# Side-chain substitutions in a minibinder against a GIY-YIG domain

A binder for this site must cover hydrophobic and aromatic side chains on the target's strands and an adjoining helix, while accommodating the asparagine-rich loops around them. The chemical problem is to bury nonpolar surface without crowding it or leaving polar groups unpaired. The target is a GIY-YIG domain-containing protein from the fungal family Clavicipitaceae. Every structure and binding outcome here is computed, and none comes from experiment.

Target sequence: MFNNIPLNQIYTNINELSIICLIKKNLTKQIGIYSIVNNNDGKMYIGSSMNLAKRILEHINNKQSNIYLQNAISKYKLENFTLYNLEFLYTDNNLSKTELNIQLIEMEQKYLDLFDNKYNINPTAGKSRIGAKHTEATRELMSKVRQENP

Starting binder, 94 residues: DGLYLLIKVKSNAAILLVHLVLMRRLNRAGVEVEIAPVLTTDPDGNLYVRFEVVNPEKLSRRERRKLRRVFRRSEKELERIVRRVERAIERRRR

Predicted structure:
């Protein structure tokens, strides 16, 4: 009845070589927002990259990663983490790299504000903060979700 | 045992939210289990996420019963939460 869709968006068992190869194949030079989620407690690391495969492999190989995420990987083991590609940023001919990076930071901030159980040290994406009002609206949404799901 | 929860979705953020809510509810019910999302489509092209238990053979019969109860009790509320979140995400796109 149901067919599986392409797995370029969500990856489980990210310790497996076959999955790592798919990450490289599907996400090289892709731009977007990702989350690496601990399947045991839902705690996550949210990040963005102009090259998703490269950044995700840095986390998998513990190169330039996040100390709290890496402590959790050591404790819970990498096979218990799931990679979510939350949103891709499409490249088009109308945007410079600088404009794409600004857009990417804005997108990342939206997801940082959406989820609260995080390994992220800094709650602010990049060096500049845009749209304090959208942050408040996002916080209100998450509060309502928490109230409806005790 | 093919226990799973199936929810219609339009975004990966909604899939992640469902995953987190289910893990929280399972933990509160005392069921220590790993669940994994599987994306599927119906014949009309609607996208669904199916949450399946990883290594279900490690669960006792009582734990499987508790897990089924969590999934059943959560389904309608999660569908409502997903719609709310997806509308909010769509409004904030440019």
């Amino acid at each position: 009845m149901f067919n599986n869709i392409p797995l370029n968006q969500i990856y489980t068992n990210i310790n497996e070589l076959s999955i790592i190869c798919l990450i490289k194949k599907n996400l090289t030079k892709q731009i977007g927002i990702y989350s690496i989620v601990n399947n045991n407690d839902g705690k996550m690391y949210i990040g963005s990259s102009m090259n998703l495969a490269k950044r995700i492999l840095e986390h998998i190989n513990n190169k330039q990663s996040n100390i709290y995420l890496q402590n959790a990987i050591s404790k819970y083991k990498l096979e218990n983490f799931t990679l979510y590609n939350l949103e891709f940023l499409y490249t088009d001919n109308n945007l410079s790299k600088t404009e794409l990076n600004i857009q990417l930071i804005e997108m990342e901030q939206k997801y940082l504000d959406l989820f609260d159980n995080k390994y992220n040290i800094n709650p602010t994406a990049g060096k500049s903060r845009i749209g304090a009002k959208h942050t408040e609206a996002t916080r209100e949404l998450m509060s309502k979700v928490r109230q409806e799901n005790p | 045992d093919g226990l799973y929860l199936l929810i219609k979705v339009k975004s990966n953020a909604a899939i992640l939210l469902v995953h987190l809510v289910l893990m929280r509810r399972l933990n509160r019910a005392g069921v220590e289990v790993e669940i994994a999302p599987v994306l599927t489509t119906d014949p009309d092209g609607n996208l669904y996420v199916r949450f399946e238990v990883v290594n279900p053979e490690k669960l006792s019969r009582r734990e499987r019963r508790k897990l089924r109860r969590v999934f059943r009790r959560s389904e309608k509320e999660l569908e409502r939460i997903v719609r709310r979140v997806e509308r909010a995400i769509e409004r904030r796109r440019r």

Substitutions always refer to the binder. Each mutant is built on, and compared with, the best design so far, called the baseline.

## Helix 1 and strand 2 of the binder

The first mutant is V21P+E34F+T41V. Val21, in helix 1, has no lasting target contact; in strand 2, Glu34 hydrogen-bonds to target Asn39 and Thr41 rests on target Ile5. Relative to the baseline, the set makes a far poorer predicted binder. No reliable complex emerges. Proline may disrupt the helix, but its effect cannot be separated from the others.

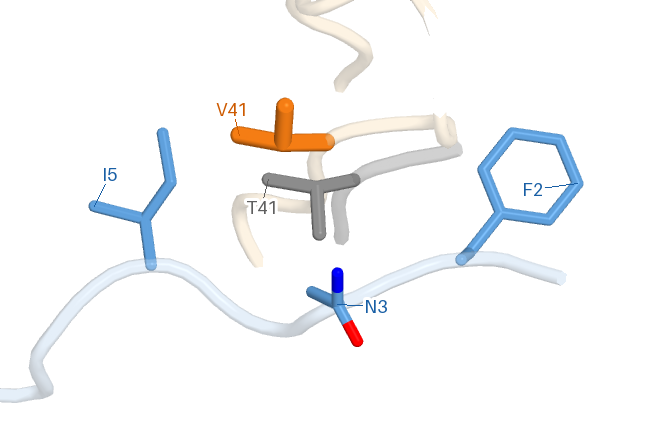
T41V beside target Phe2, Asn3 and Ile5, with the old side chain gray, the new one orange and target residues blue. Only one of the repeated predictions is pictured each time, with dashes for its possible hydrogen bonds; only those that persist from model to model count as bonds in the text.

L16S replaces a helix 1 leucine that lies against target Val37, Met44, Tyr84, Leu86 and Phe115. What follows for predicted binding is severe impairment. The binder's position becomes uncertain, suggesting that this design depends on the leucine's hydrophobic contacts.

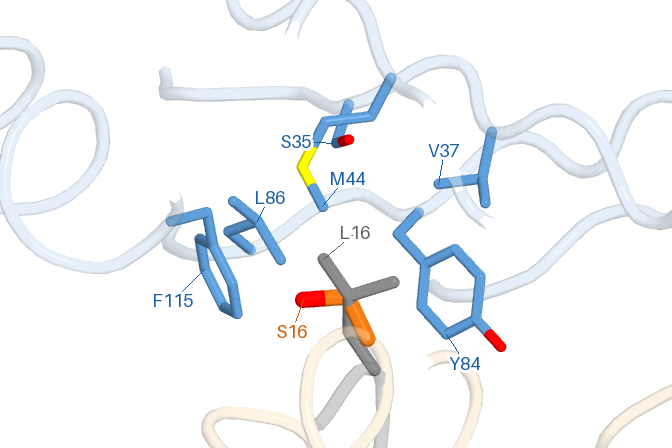
L16S laid onto the earlier design's pose, near target Ser35, Val37, Met44, Tyr84, Leu86 and Phe115.

T41S removes a methyl group from the threonine that touches target Ile5. With it present, the binder's hold is expected to loosen, and no dependable binding mode is found. Serine favors a strand less than the β-branched threonine does, which may matter more than the contact itself.

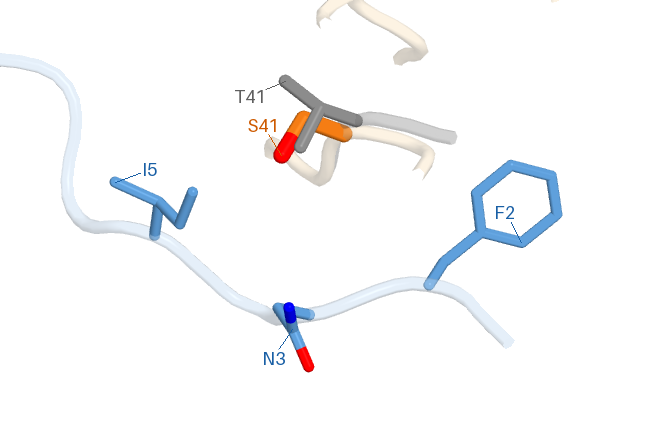
T41S near target Phe2, Asn3 and Ile5.

In N12D+T40I+D42R, binder Asn12 starts out against target Gln9, Asn85 and Leu86, hydrogen-bonded to the Asn85 backbone. Binder Thr40 has no regular partner, and Asp42 touches target Phe2. This mutant may well bind far less tightly than the baseline, by prediction. Its docking is unresolved. Aspartate lacks asparagine's side-chain hydrogen-bond donor, one possible cause among the three changes.

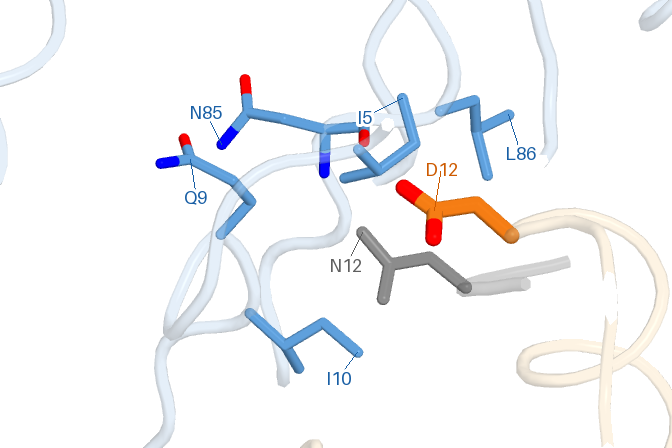
N12D among target Ile5, Gln9, Ile10, Asn85 and Leu86.

L39Y alters a strand 2 leucine that contacts target Ile10. The substitution gives a roughly equivalent binder in the model. The tyrosine reaches both Ile5 and Ile10 of the target, while binder Thr41 loses Ile5, so one contact seems to be traded for another. The baseline stays.

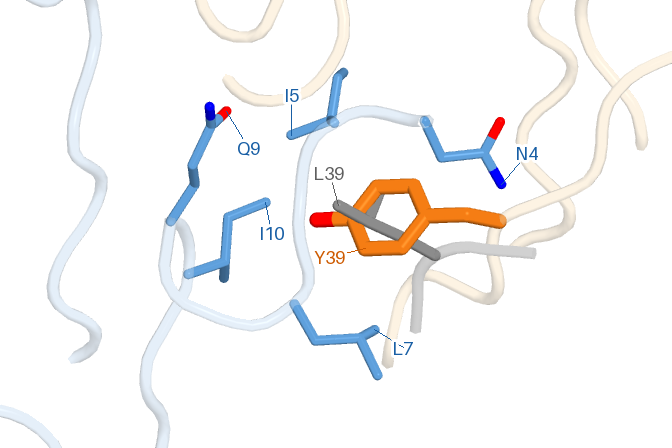
L39Y with target Ile5, Leu7 and Ile10.

## Helix 2 and the contact face of helix 1

The binder is next changed by I81L, at a helix 2 isoleucine with no persistent target contact. There is essentially no net effect on computed binding. Leu81 meets target Val145, and binder Leu17 meets target Met142, but these contacts near the target's C-terminus appear to add little. Ile81 is retained.

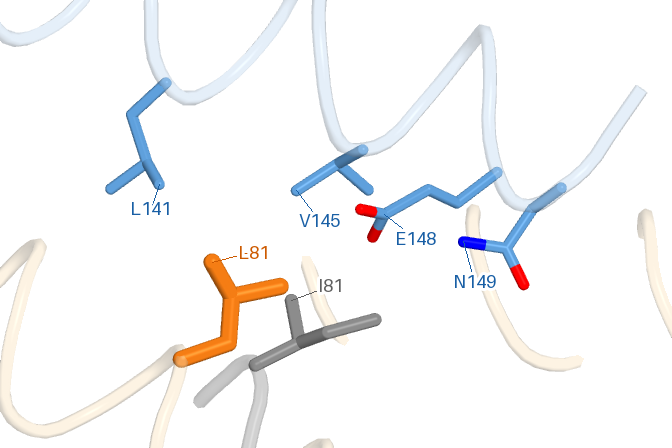
I81L near target Leu141, Val145, Glu148 and Asn149.

L20A shortens a helix 1 side chain that sits on target Gly42, Met44 and Phe115. With alanine here, the modelled hold tightens greatly. Ala20 only grazes Met44 and Phe115, but binder Met23 now reaches target Asp41, and binder Arg24 forms a salt bridge with target Asp116. The leucine probably kept the helix from settling against the target. The gain comes even though binder Asn12 loses its packing against target Asn85 and binder Arg92 approaches the like-charged target Lys110. L20A enters the baseline.

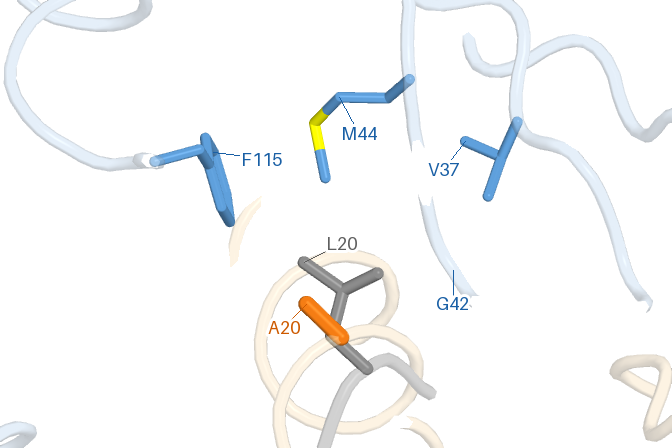
L20A facing target Val37, Gly42, Met44 and Phe115.

L16S is now made on the Ala20 baseline, where Leu16 still covers target Val37, Met44, Tyr84, Leu86 and Phe115. The mutant is predicted to bind far less tightly. It has no well-defined placement, so this background also appears to need the leucine as an anchor.

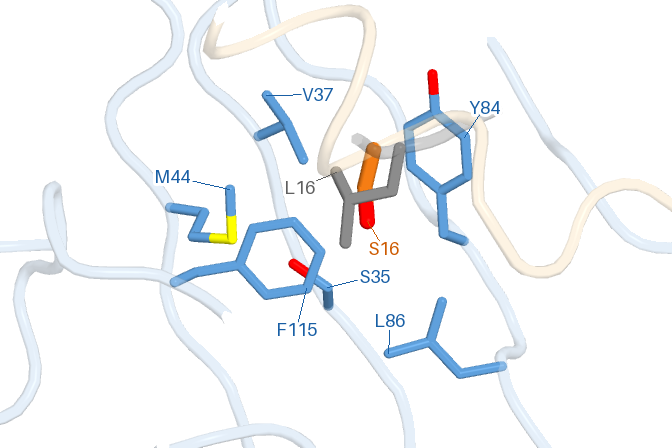
L16S superposed on the earlier design's pose, with target Ser35, Val37, Met44, Tyr84, Leu86 and Phe115.

A13W+L17I+N27H changes helix 1, where Ala13 contacts target Tyr111, Leu17 contacts target Phe115, and Asn27 brushes target Asn40 and Asp41. Together they make a much poorer predicted binder. Trp13 touches both aromatic residues, Ile17 keeps Phe115, and His27 has no stable contact. These contacts do not explain so large a loss, although the bulky tryptophan could hinder close seating.

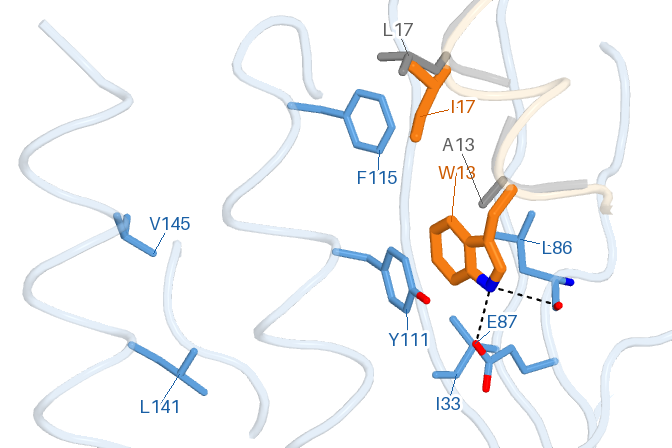
A13W and L17I near target Leu86, Glu87, Tyr111 and Phe115.

## Strand 2 and its surroundings

P43E replaces a loop proline that makes no sustained contact with the target. The computed consequence is impaired binding. Glu43 finds no partner either; elsewhere, binder Glu34 loses its packing on target Asn39, and binder Arg92 moves away from target Lys110. The effect is presumably indirect, perhaps through a more flexible loop.

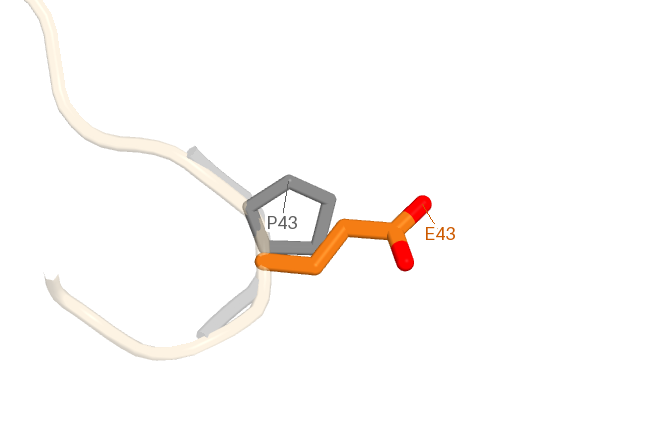
P43E with the old binder laid onto the new pose and no target residue close enough to draw.

A36E lengthens a strand 2 residue that only skims target Asn39. With it, the predicted grip stays about the same. Glu36 lies against target Thr12, and binder Arg92 hydrogen-bonds to target Thr138. Such peripheral contacts may gain little over contact with water, and the substitution is not kept.

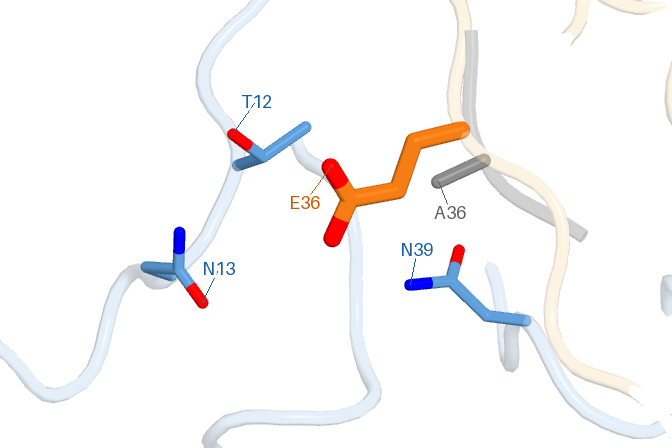
A36E beside target Thr12, Asn13 and Asn39.

R24N+E34H+P37Y replaces the arginine paired with target Asp116, the glutamate lying against target Asn39, Asn40 and Asn80, and a proline resting on target Thr82. The model suggests that this mutant binds much less tightly, and it yields no trustworthy arrangement. Losing the salt bridge and crowding position 37 are both plausible causes, but neither is isolated.

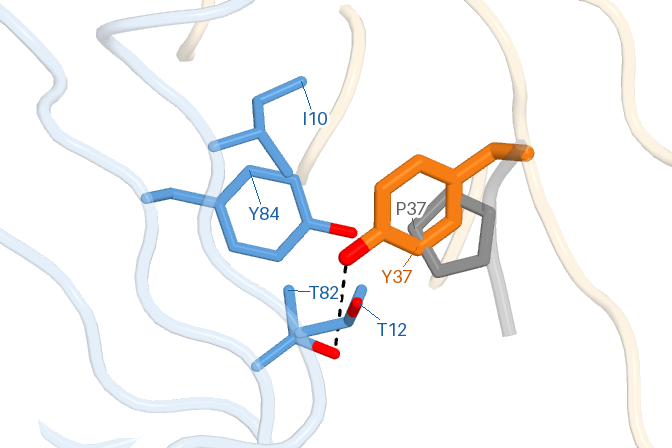
P37Y near target Ile10, Thr12, Thr82 and Tyr84.

E34K+T40V+I81T alters the same glutamate by the target's asparagines, along with Thr40, which lacks a steady partner, and Ile81, which lightly touches target Glu148. Relative to the baseline, the combination makes a better predicted binder. Lys34 contacts target Asn40 and Asn80 and hydrogen-bonds to the latter, while Val40 shows no consistent contact. Thr81 meets target Val145 and hydrogen-bonds to target Glu148 and Asn149. The new polar pairings may help, as may valine's preference for strands, but no single substitution can be credited. All three are carried forward.

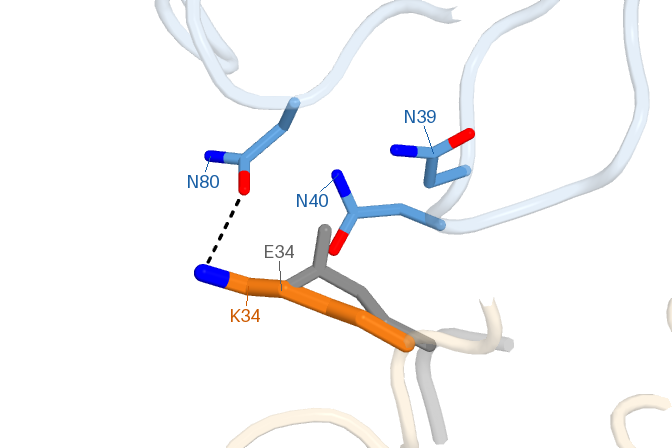
E34K beside target Asn39, Asn40 and Asn80.

## The target's sheet and N-terminal segment

L16S is applied to this new baseline, in which Leu16 again contacts target Val37, Met44, Tyr84, Leu86 and Phe115. What follows is enhanced predicted binding. Ser16 hydrogen-bonds to target Ser35 and touches Tyr84. Binder Leu39 gains a backbone-to-backbone hydrogen bond with target Ile5, binder Asn12 bonds to the backbone of target Asn8, and binder Leu6 reaches target Phe2, while binder Leu47 leaves target Leu7.

This background differs from that of the previous L16S mutant only by E34K+T40V+I81T. Those changes may secure the binder well enough to dispense with the leucine, letting the smaller serine find a polar partner. Ser16 joins the baseline.

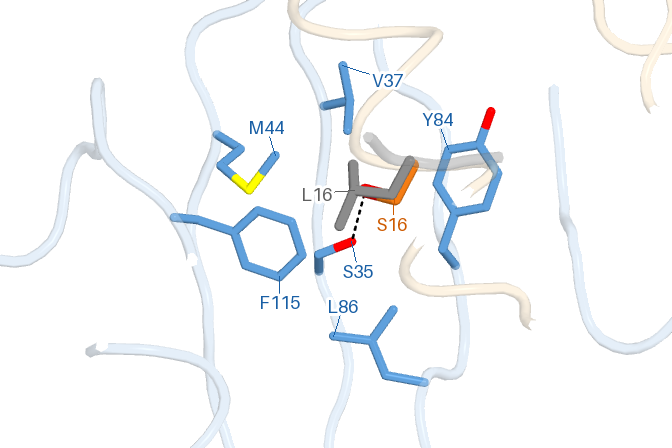
L16S with target Ser35, Val37, Met44, Tyr84, Leu86 and Phe115.

In H19S+R24F+D42W, the outgoing His19 lies on target Val37, Thr82 and Tyr84 and hydrogen-bonds to target Asn39 and Tyr84. Binder Arg24 pairs with target Asp116, and binder Asp42 touches target Phe2. With these substitutions, the hold is expected to loosen sharply. The complex cannot be modelled reliably. Removing the histidine's network and the salt bridge together is a likely cause, though the tryptophan may contribute.

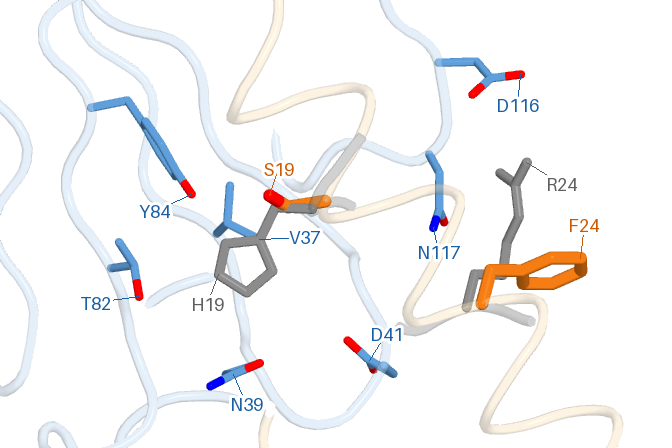
H19S and R24F laid onto the earlier design's pose, near target Val37, Asn39, Thr82, Tyr84 and Asp116.

L39V shortens the leucine that contacts target Ile5 and Leu7 and shares a backbone hydrogen bond with Ile5. Taken alone, it may well weaken binding, according to the prediction. Val39 keeps only Leu7, and new contacts from binder Pro37 to target Thr82 and Tyr84, and from binder Arg84 to target Lys144, do not compensate. Since tyrosine was tolerated in an earlier background, this position probably needs enough reach to hold the target's N-terminal segment.

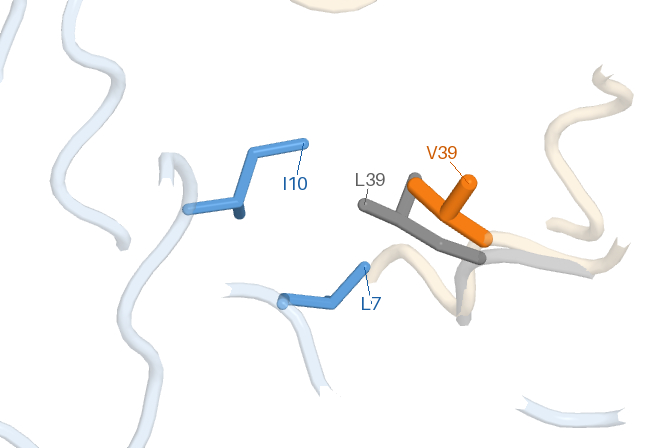
L39V near target Leu7 and Ile10, with the old binder laid onto the new pose.

N12G+R24N+P37V replaces Asn12, which bonds to the backbone of target Asn8 and Asn85 and touches Ile10 and Leu86. It also replaces Arg24, the partner of target Asp116, and Pro37, which grazes target Leu7, Ile10, Thr12 and Tyr84. The set makes a far poorer predicted binder, with no credible docked structure. Polar anchors are removed at separate points on helix 1, and glycine may destabilize that helix, but the contributions cannot be separated.

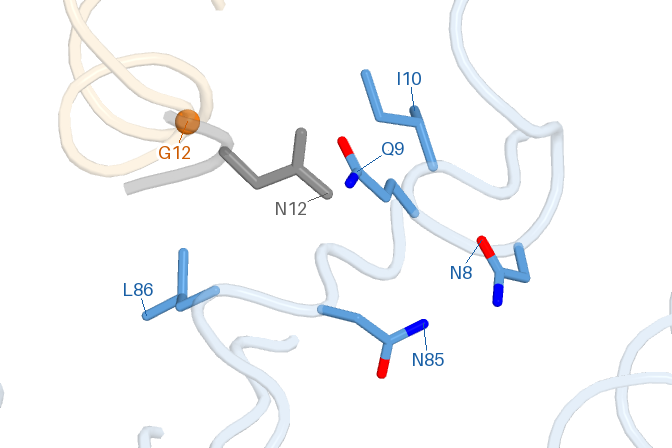
N12G among target Asn8, Gln9, Ile10, Asn85 and Leu86.

## What the target asks of a binder

The best design carries L16S+L20A+E34K+T40V+I81T. It is predicted to bind far better than the starting binder, with a confidently modelled interface.

Final sequence: DGLYLLIKVKSNAAISLVHAVLMRRLNRAGVEVKIAPVLVTDPDGNLYVRFEVVNPEKLSRRERRKLRRVFRRSEKELERTVRRVERAIERRRR

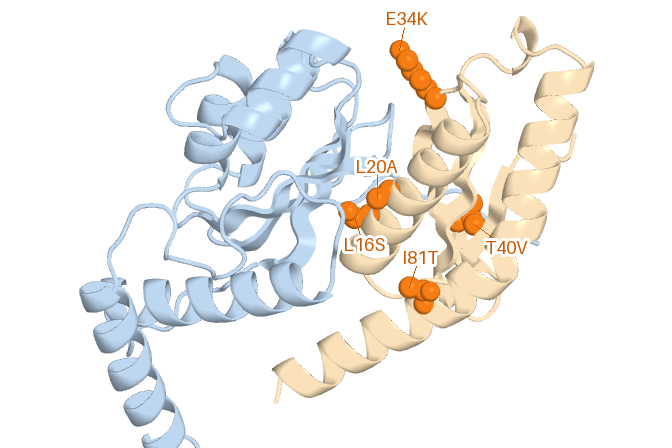
The final complex, with the target pale blue, the binder pale orange and side chains that differ from the start as orange spheres.

The predictions favor a closely seated helix 1, with a small residue at binder position 20, opposite target Gly42. Along that helix, Asn12 bonds to the target backbone, His19 to target Asn39 and Tyr84, and Arg24 to target Asp116, while Ala13 and Leu17 meet target Tyr111 and Phe115. Mutants replacing any of these fare poorly, although always with other substitutions present. At position 16, serine is favored only once E34K+T40V+I81T is in place; in the earlier backgrounds, leucine is strongly preferred.

On strand 2, the predictions favor backbone pairing with target Asn3 and Ile5, supported by a leucine-sized or larger side chain at position 39 and threonine at 41. Lys34 supplies a hydrogen bond to target Asn80, though its benefit is seen only in combination. The models argue against leucine at 20, valine at 39, serine at 41 and glutamate in place of Pro43, and they give little reward for simply adding peripheral contacts.